Q: The target is UPF0260 protein F4219_05560, from a Gammaproteobacteria bacterium.

Target sequence: MDNDTQSAKPFWVTKKLNEMNEKEWESLCDGCAQCCQLKFKVEDNPKYVMTPVVCKLLDLESCRCTAYEERHKLVPDCVEISPQNIDSLYWLPDTCAYRLLAEGRELYDWHPLIAGNSDKMRKLGISVANRSLSERDIHPDDLATQVVKWVENSSD

Starting minibinder: SKKEEKERARNLRLMLRMLRDFKKYVKRKKLKGMGKFIREQKQAIKENDAFKFMLVVLRVLMKLNDLDRIDLANALGIEIFRHNR

The predicted pose of the binder on its target:
């Protein structure tokens, strides 16, 4: 007999996104910082450009924003992720917990809430740690030597 | 192929539009030192090299402060997206 009933299911299984408190909502972030990579989409082009350049506010070791509470003032193009706008954020990585839960999918076993830390996530290469360039450290003329990618939308 | 020819034509149309809008923006805002970027954009168009063209545009955007970067991107029809978390 399959026992799949548990009274202590985690909050991300039992709650809708809009039912989560701030602490729960913020804990969903795995800290991969892929969303902090600068991305550009040209109007009328189905492709967008992904760069290895990350926001000037990102600490590259911790992969956390150094000025989180003031981020929208300091970086006006920083997008707030909310239950109300999550479906429109097509550029979130396929591994993002916010995207996964919005799509009715489960978190990966490497997620810090499940694994207890970020070590497995980092070993799998999910995090941008140690493979990104801070906006504060790059000179614009050096960008020509960096790897940038054209990325197509999955819908074409 | 037909697909490659359609993409090449779209890219050329986009590069020409973006160069026109860039020159218009530079004139309207009286920006200095942009001549080299305009020349590089023209060279990328001559080569029909959309990747090279976009790298030049990104270099200009990266030279600007956050507000001017957003302003120029909007003028060129470029959406910038990221989230700090």
């Amino acid at each position: 007999m399959d026992n799949d009933t548990q009274s202590a299911k985690p909050f991300w299984v039992t709650k809708k996104l809009n039912e989560m408190n701030e602490k729960e909502w913020e804990s969903l972030c795995d800290g991969c910082a892929q969303c902090c990579q600068l991305k550009f989409k040209v109007e009328d082009n189905p492709k967008y450009v992904m760069t290895p350049v990350v926001c000037k506010l990102l600490d590259l070791e911790s992969c956390r924003c150094t000025a989180y509470e003031e981020r929208h003032k300091l970086v006006p193009d920083c997008v707030e992720i909310s239950p109300q706008n999550i479906d429109s954020l097509y550029w979130l990585p396929d591994t993002c917990a916010y995207r996964l839960l919005a799509e009715g999918r489960e978190l990966y076993d490497w997620h810090p809430l499940i694994a207890g830390n970020s070590d497995k996530m980092r070993k799998l290469g999910i995090s941008v740690a140690n493979r990104s360039l801070s906006e504060r450290d790059i000179h614009p003329d050096d960008l020509a030597t960096q790897v940038v990618k054209w990325v197509e939308n999955s819908s074409d | 192929s037909k697909k490659e020819e359609k993409e090449r034509a779209r890219n050329l149309r986009l590069m020409l539009r973006m160069l026109r809008d860039f020159k218009k923006y530079v004139k309207r805002k009286k920006l200095k030192g942009m001549g080299k970027f305009i020349r590089e954009q023209k060279q990328a168009i001559k080569e029909n090299d959309a990747f090279k063209f976009m790298l030049v545009v990104l270099r200009v955007l990266m030279k600007l402060n956050d507000l001017d970067r957003i302003d120029l991107a909007n003028a060129l029809g470029i959406e910038i997206f990221r989230h700090n978390r």

A: Every structure and outcome here is a computed prediction, with no laboratory measurement behind it.

Q: What happens when the binder takes Leu61→Val and Glu79→Asp?

A: Leu61, in helix 3, rests against target Phe40, while Glu79, in the binder's strand, pairs its backbone with target Lys41. The variant underperforms in silico against the starting design, which remains the reference. No reliable bound arrangement emerges. Shorter side chains may fit less well, but neither substitution can be singled out.

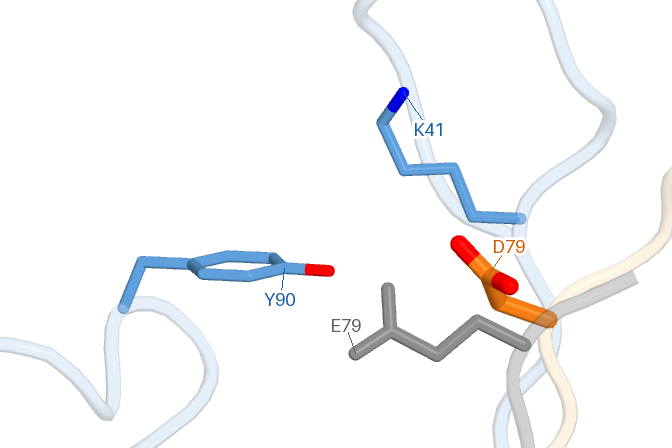
Glu79→Asp beside target Lys41 and Tyr90, with the old side chain gray, the new one orange and target residues blue. These views use one predicted model apiece and draw its polar contacts as dashes; only those that persist from model to model count as bonds in the text.

Q: What about His83→Ile, in the binder's tail?

A: His83 hydrogen-bonds to the target backbone at Cys35, Cys36 and Val79, and nestles against target Ile81 and Trp91. Isoleucine underperforms in silico, leaving the binder's placement uncertain. The site probably suits a flat, polar ring better than a branched hydrocarbon.

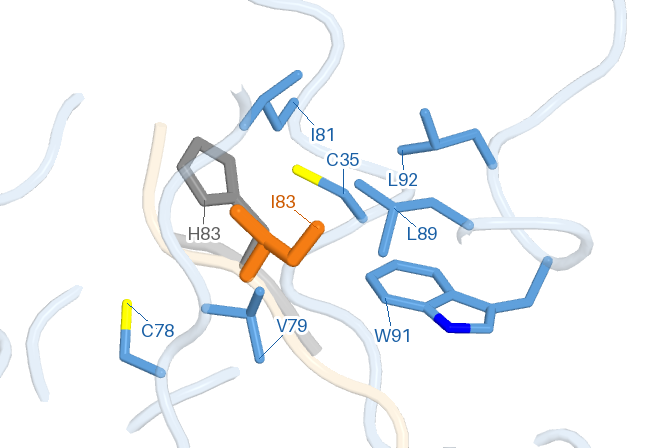
His83→Ile among target Cys35, Val79, Ile81 and Trp91.

Q: And Phe81→Arg, in the strand?

A: Phe81 pairs its backbone with target Lys39 and lies against that residue and target Phe40, Lys41, Tyr48 and Trp91. This step underperforms in silico and yields no dependable complex. A positive charge is plausibly unwelcome between the target's lysines.

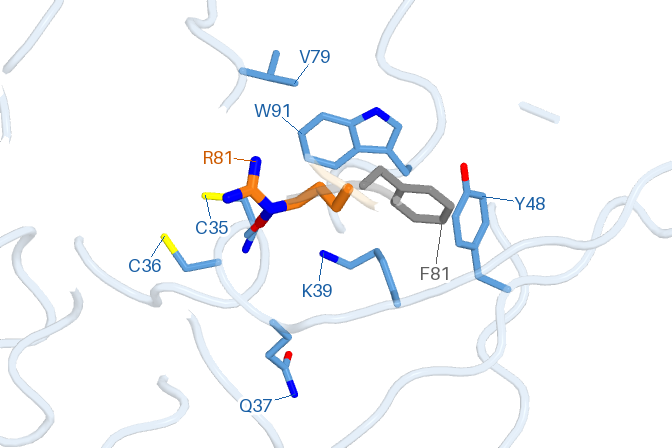
Phe81→Arg near target Lys39, Tyr48 and Trp91.

Q: How does Gly77→Phe fare?

A: Gly77, in the loop before the strand, makes a backbone hydrogen bond with target Glu43. The variant underperforms in silico by a wide margin, with no trustworthy placement. The loop may need glycine's backbone freedom, or lack room for a ring.

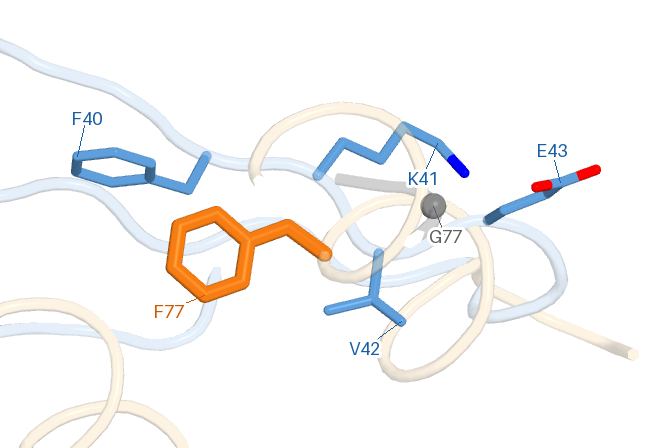
Gly77→Phe laid onto the reference's pose, beside target Phe40, Lys41, Val42 and Glu43.

Q: What does Phe81→Tyr do?

A: Phe81 sits among the target's lysines and aromatic rings, including Tyr48 and Trp91. Tyrosine underperforms in silico, and its contacts are uncertain. It adds only a hydroxyl, which may crowd the site or be buried without a partner.

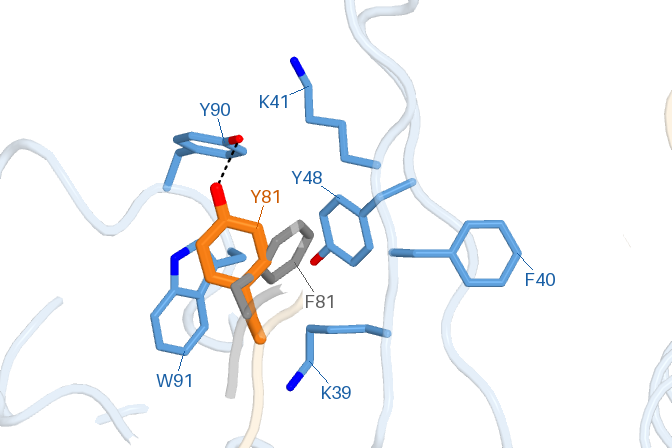
Phe81→Tyr amid target Lys39, Lys41, Tyr48, Tyr90 and Trp91.

Q: Suppose Asp66→Phe comes with Phe81→Ile?

A: Asp66, in helix 4, forms a salt bridge with target Lys56, touches target Pro76 and lies near the like-charged target Glu135. Phe81 occupies its aromatic patch. Together the substitutions underperform in silico, giving no clear docking. Either the loss of charge or branching close to the strand's backbone could be responsible.

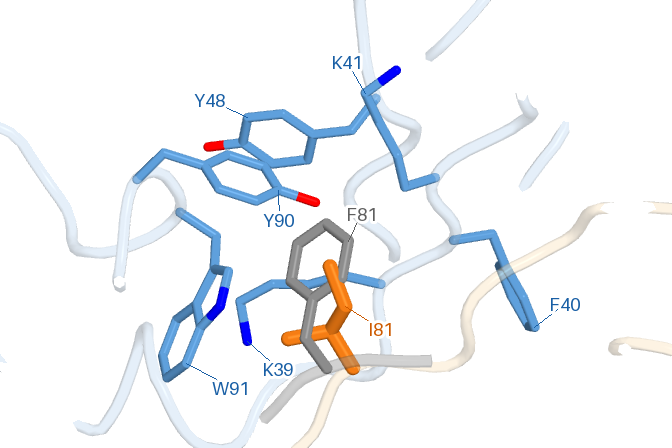
Phe81→Ile with target Lys39, Phe40, Tyr48 and Trp91.

Q: What comes of Leu58→Ile, in helix 3?

A: Leu58 touches target Phe40 and Leu143. This variant outperforms the reference in silico and replaces it. Ile58 keeps Phe40 and trades Leu143 for target Val49, which binder Met54 now also reaches, while binder Arg59 loses its salt bridge to target Asp141. The shifted branch seems to suit this hydrophobic surface.

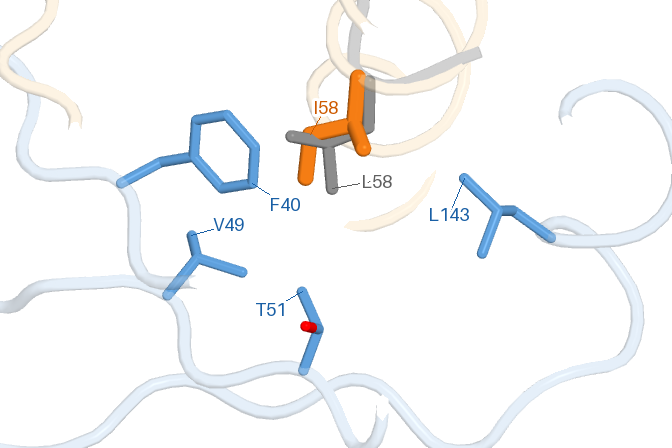
Leu58→Ile against target Phe40, Val49, Thr51 and Leu143.

Q: With Ile58 in place, what about Lys63→Leu?

A: Lys63, late in helix 3, leans on target Pro140. The result is about level in silico, so lysine stays. Leucine touches the same proline, suggesting that this contact needs no positive charge. Elsewhere, binder Arg85 loses its hydrogen bond to target Tyr68.

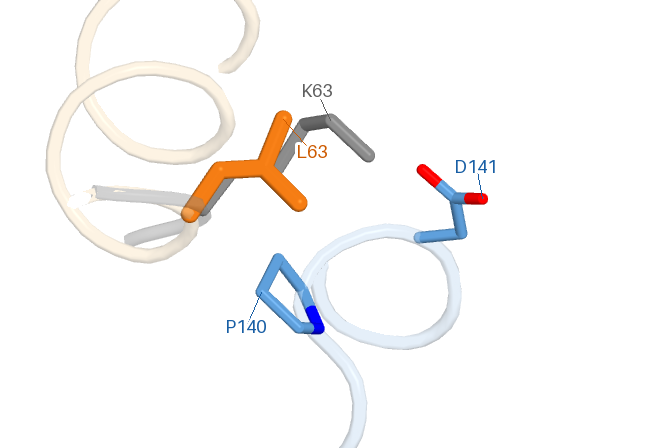
Lys63→Leu beside target Pro140 and Asp141.

Q: And Arg85→Phe, at the binder's C-terminus?

A: On the target, Arg85 forms a salt bridge with Glu26, hydrogen-bonds to Tyr68 and the Cys65 backbone, touches Cys29 and sits near the like-charged Arg64. Phenylalanine roughly matches the reference in silico and is not kept. It retains the Cys29 and Cys65 contacts and meets target Cys35, Ile81 and Tyr98. Added packing may offset the lost polar bonds.

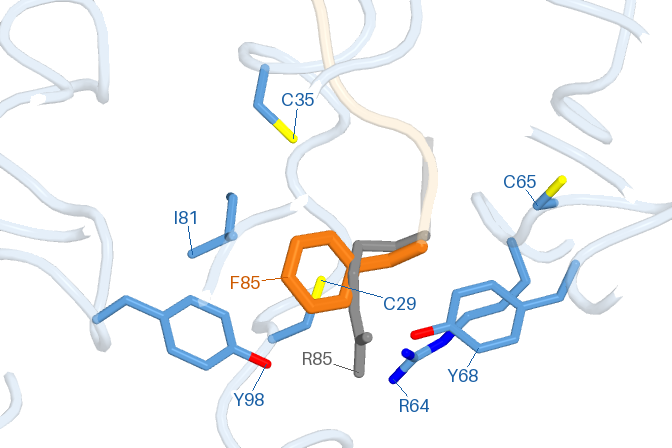
Arg85→Phe among target Cys29, Cys35, Tyr68, Ile81 and Tyr98.

Q: How do Phe51→Leu and Phe81→Met do together?

A: Phe51, in helix 3, contacts target Val148, Lys149 and Trp150, and the patch around Phe81 now includes target Tyr90. The pair outperforms in silico, and both substitutions enter the reference. Leu51 keeps those neighbours and adds target Val49. Met81 holds most of the ring's contacts and gains a hydrogen bond from its backbone to target Lys39. A flexible, uncharged chain may adapt well there, though either substitution could account for the gain.

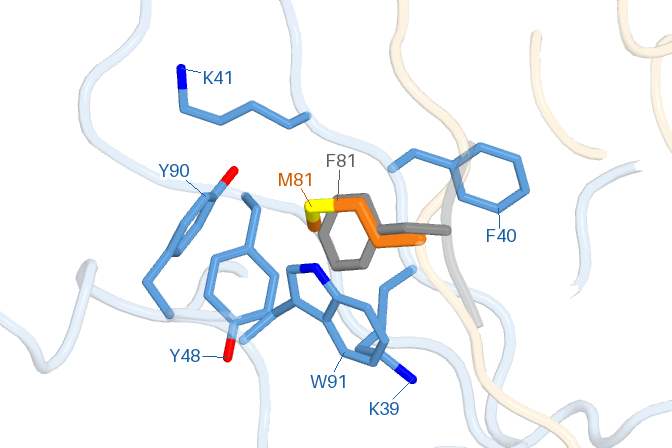
Phe81→Met with target Lys39, Lys41, Tyr48, Tyr90 and Trp91.

Q: What about Phe37→Tyr with Leu55→Val?

A: Phe37, in helix 2, has no consistent target contact, while Leu55, in helix 3, meets target Leu143, Ala144 and Thr145. In silico this step outperforms the reference, and both changes carry forward. Tyr37 hydrogen-bonds to target Asp141, which also gains a salt bridge from binder Lys36. Val55 exchanges Ala144 for target Val148, and binder Arg59 reaches target Leu143. The polar bonds and the repacking may both help, but their effects cannot be separated.

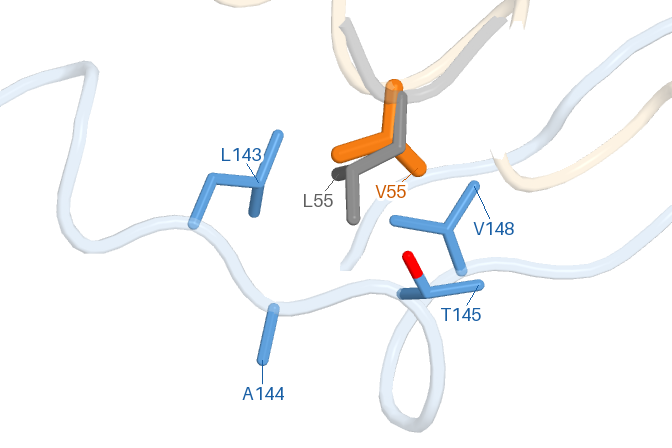
Leu55→Val beside target Leu143, Ala144, Thr145 and Val148.

Q: What follows from Ile58→Phe?

A: Ile58 now sits against target Phe40, Val49 and Leu143. Phenylalanine underperforms heavily in silico. The ring loses Val49 but reaches target Leu38, Thr51 and Val53, while binder Met62 shifts from Val53 to Leu38. Its bulk may disturb the surrounding fit, although the contacts alone do not explain so large a drop.

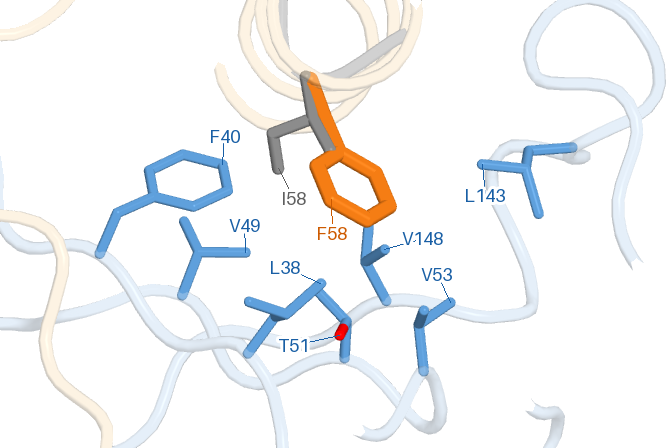
Ile58→Phe among target Leu38, Phe40, Val49, Val53 and Leu143.

Q: And Leu14→Phe combined with Gly77→Met?

A: Leu14, in helix 1, touches target Asp44 and Asn45, and Gly77 bonds to the backbone of target Glu43. The combination underperforms severely in silico and cannot be placed with confidence. Given the result for Gly77→Phe, losing glycine is the likelier cause, but Phe14 may contribute.

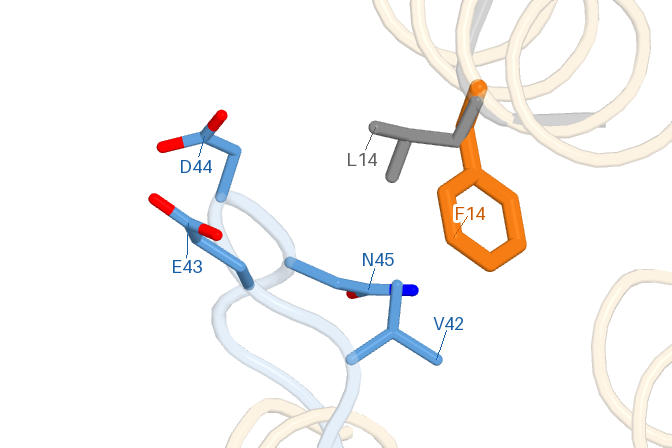
Leu14→Phe laid onto the reference's pose, near target Val42, Glu43, Asp44 and Asn45.

Q: How does Lys63→Glu compare?

A: Lys63 still rests on target Pro140. Glutamate underperforms in silico. The proline contact survives, but target Asp141 loses binder Lys36 and Tyr37 and pairs with binder Arg59 instead. Since leucine is tolerated in an earlier reference, the trouble is probably the added negative charge near Asp141.

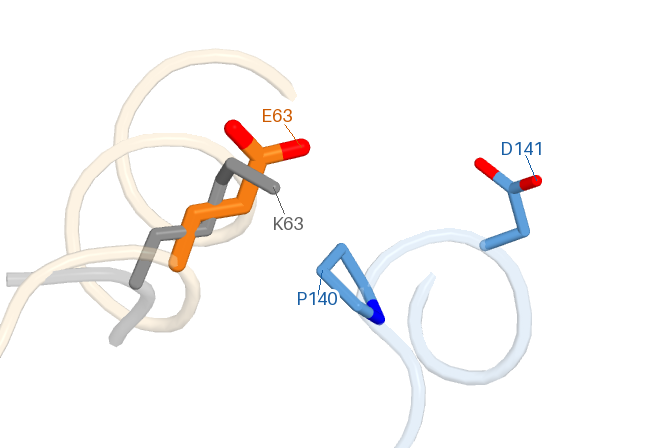
Lys63→Glu next to target Pro140 and Asp141.

Q: What of Leu14→His plus Arg59→Leu?

A: Leu14 lies by target Asp44 and Asn45. Arg59, in helix 3, touches target Pro140, Asp141 and Leu143, hydrogen-bonding to the Leu143 backbone. This variant underperforms the reference in silico. Leu59 cannot make that bond, and His14 trades Asp44 for target Val42. Binder Arg17 and Lys36 also lose their salt bridges to target Asp44 and Asp141, respectively. Disruption at either site could explain the result.

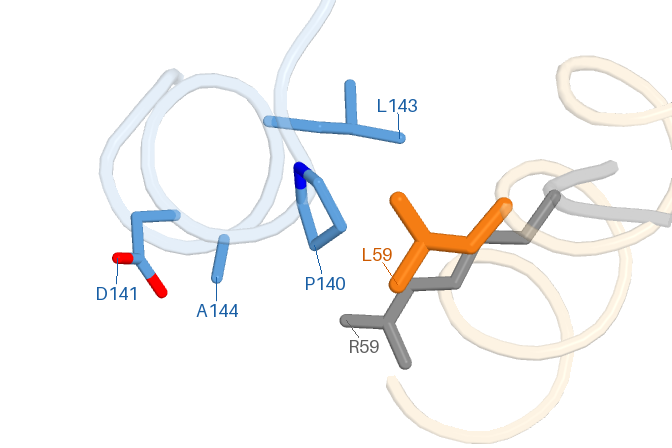
Arg59→Leu beside target Pro140, Asp141, Leu143 and Ala144.

Q: And Arg82→Ile, just past the strand?

A: Arg82 forms salt bridges with target Asp77 and Glu135, touches target Leu38 and pairs its backbone with target Val79. In silico, the substitution underperforms. Isoleucine preserves the packing and backbone bond but loses the salt bridges. Binder Arg69 picks up Asp77, apparently too little to compensate in this acidic spot.

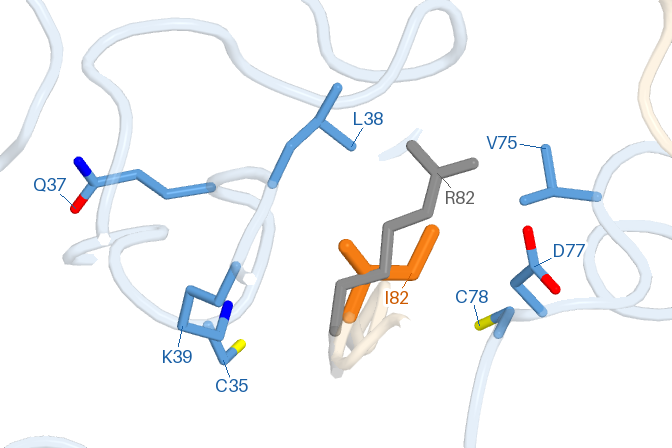
Arg82→Ile near target Leu38, Val75, Asp77 and Cys78.

Q: Which design ranks highest overall?

A: The reference carrying Phe37→Tyr, Phe51→Leu, Leu55→Val, Leu58→Ile and Phe81→Met, which far outperforms the starting design in silico and has a confidently predicted interface.

Its sequence: SKKEEKERARNLRLMLRMLRDFKKYVKRKKLKGMGKYIREQKQAIKENDALKFMVVVIRVLMKLNDLDRIDLANALGIEIMRHNR

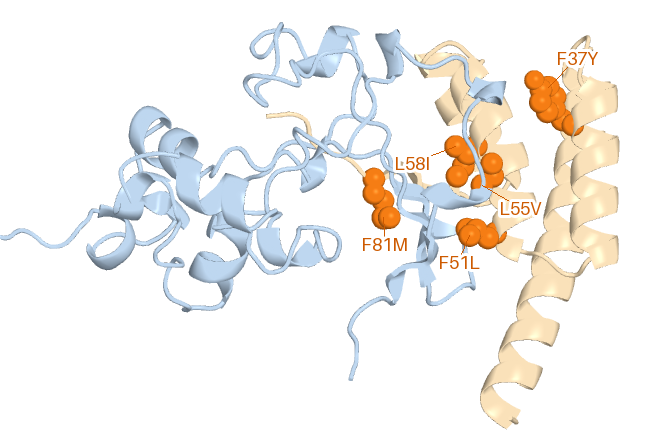
The whole final complex, with the target pale blue, the binder pale orange and side chains that differ from the start as orange spheres.

Q: What does this target want from a binder?

A: The predictions favor a strand and flanking loops that pair with the target backbone at Lys39, Lys41 and Glu43. Along that stretch of the binder, they favor glycine at 77, arginine at 82 facing the target's acids, and histidine at 83. Position 81 suits phenylalanine or methionine, the latter seen only alongside Leu51, while 85 accepts arginine or phenylalanine.

On helix 3, they favor moderately sized hydrophobic side chains against target Phe40, Val49, Leu143 and Val148. Binder Ile58 has the clearest support, since Leu51 and Val55 each arrive with another substitution. Around target Asp141, the preferred design offers hydrogen-bond donors and positive charge through Lys36, Tyr37 and Arg59.

The predictions disfavor a binder with bulk at 77, phenylalanine at 58, arginine or tyrosine at 81, isoleucine at 82 or 83, or a negative charge at 63.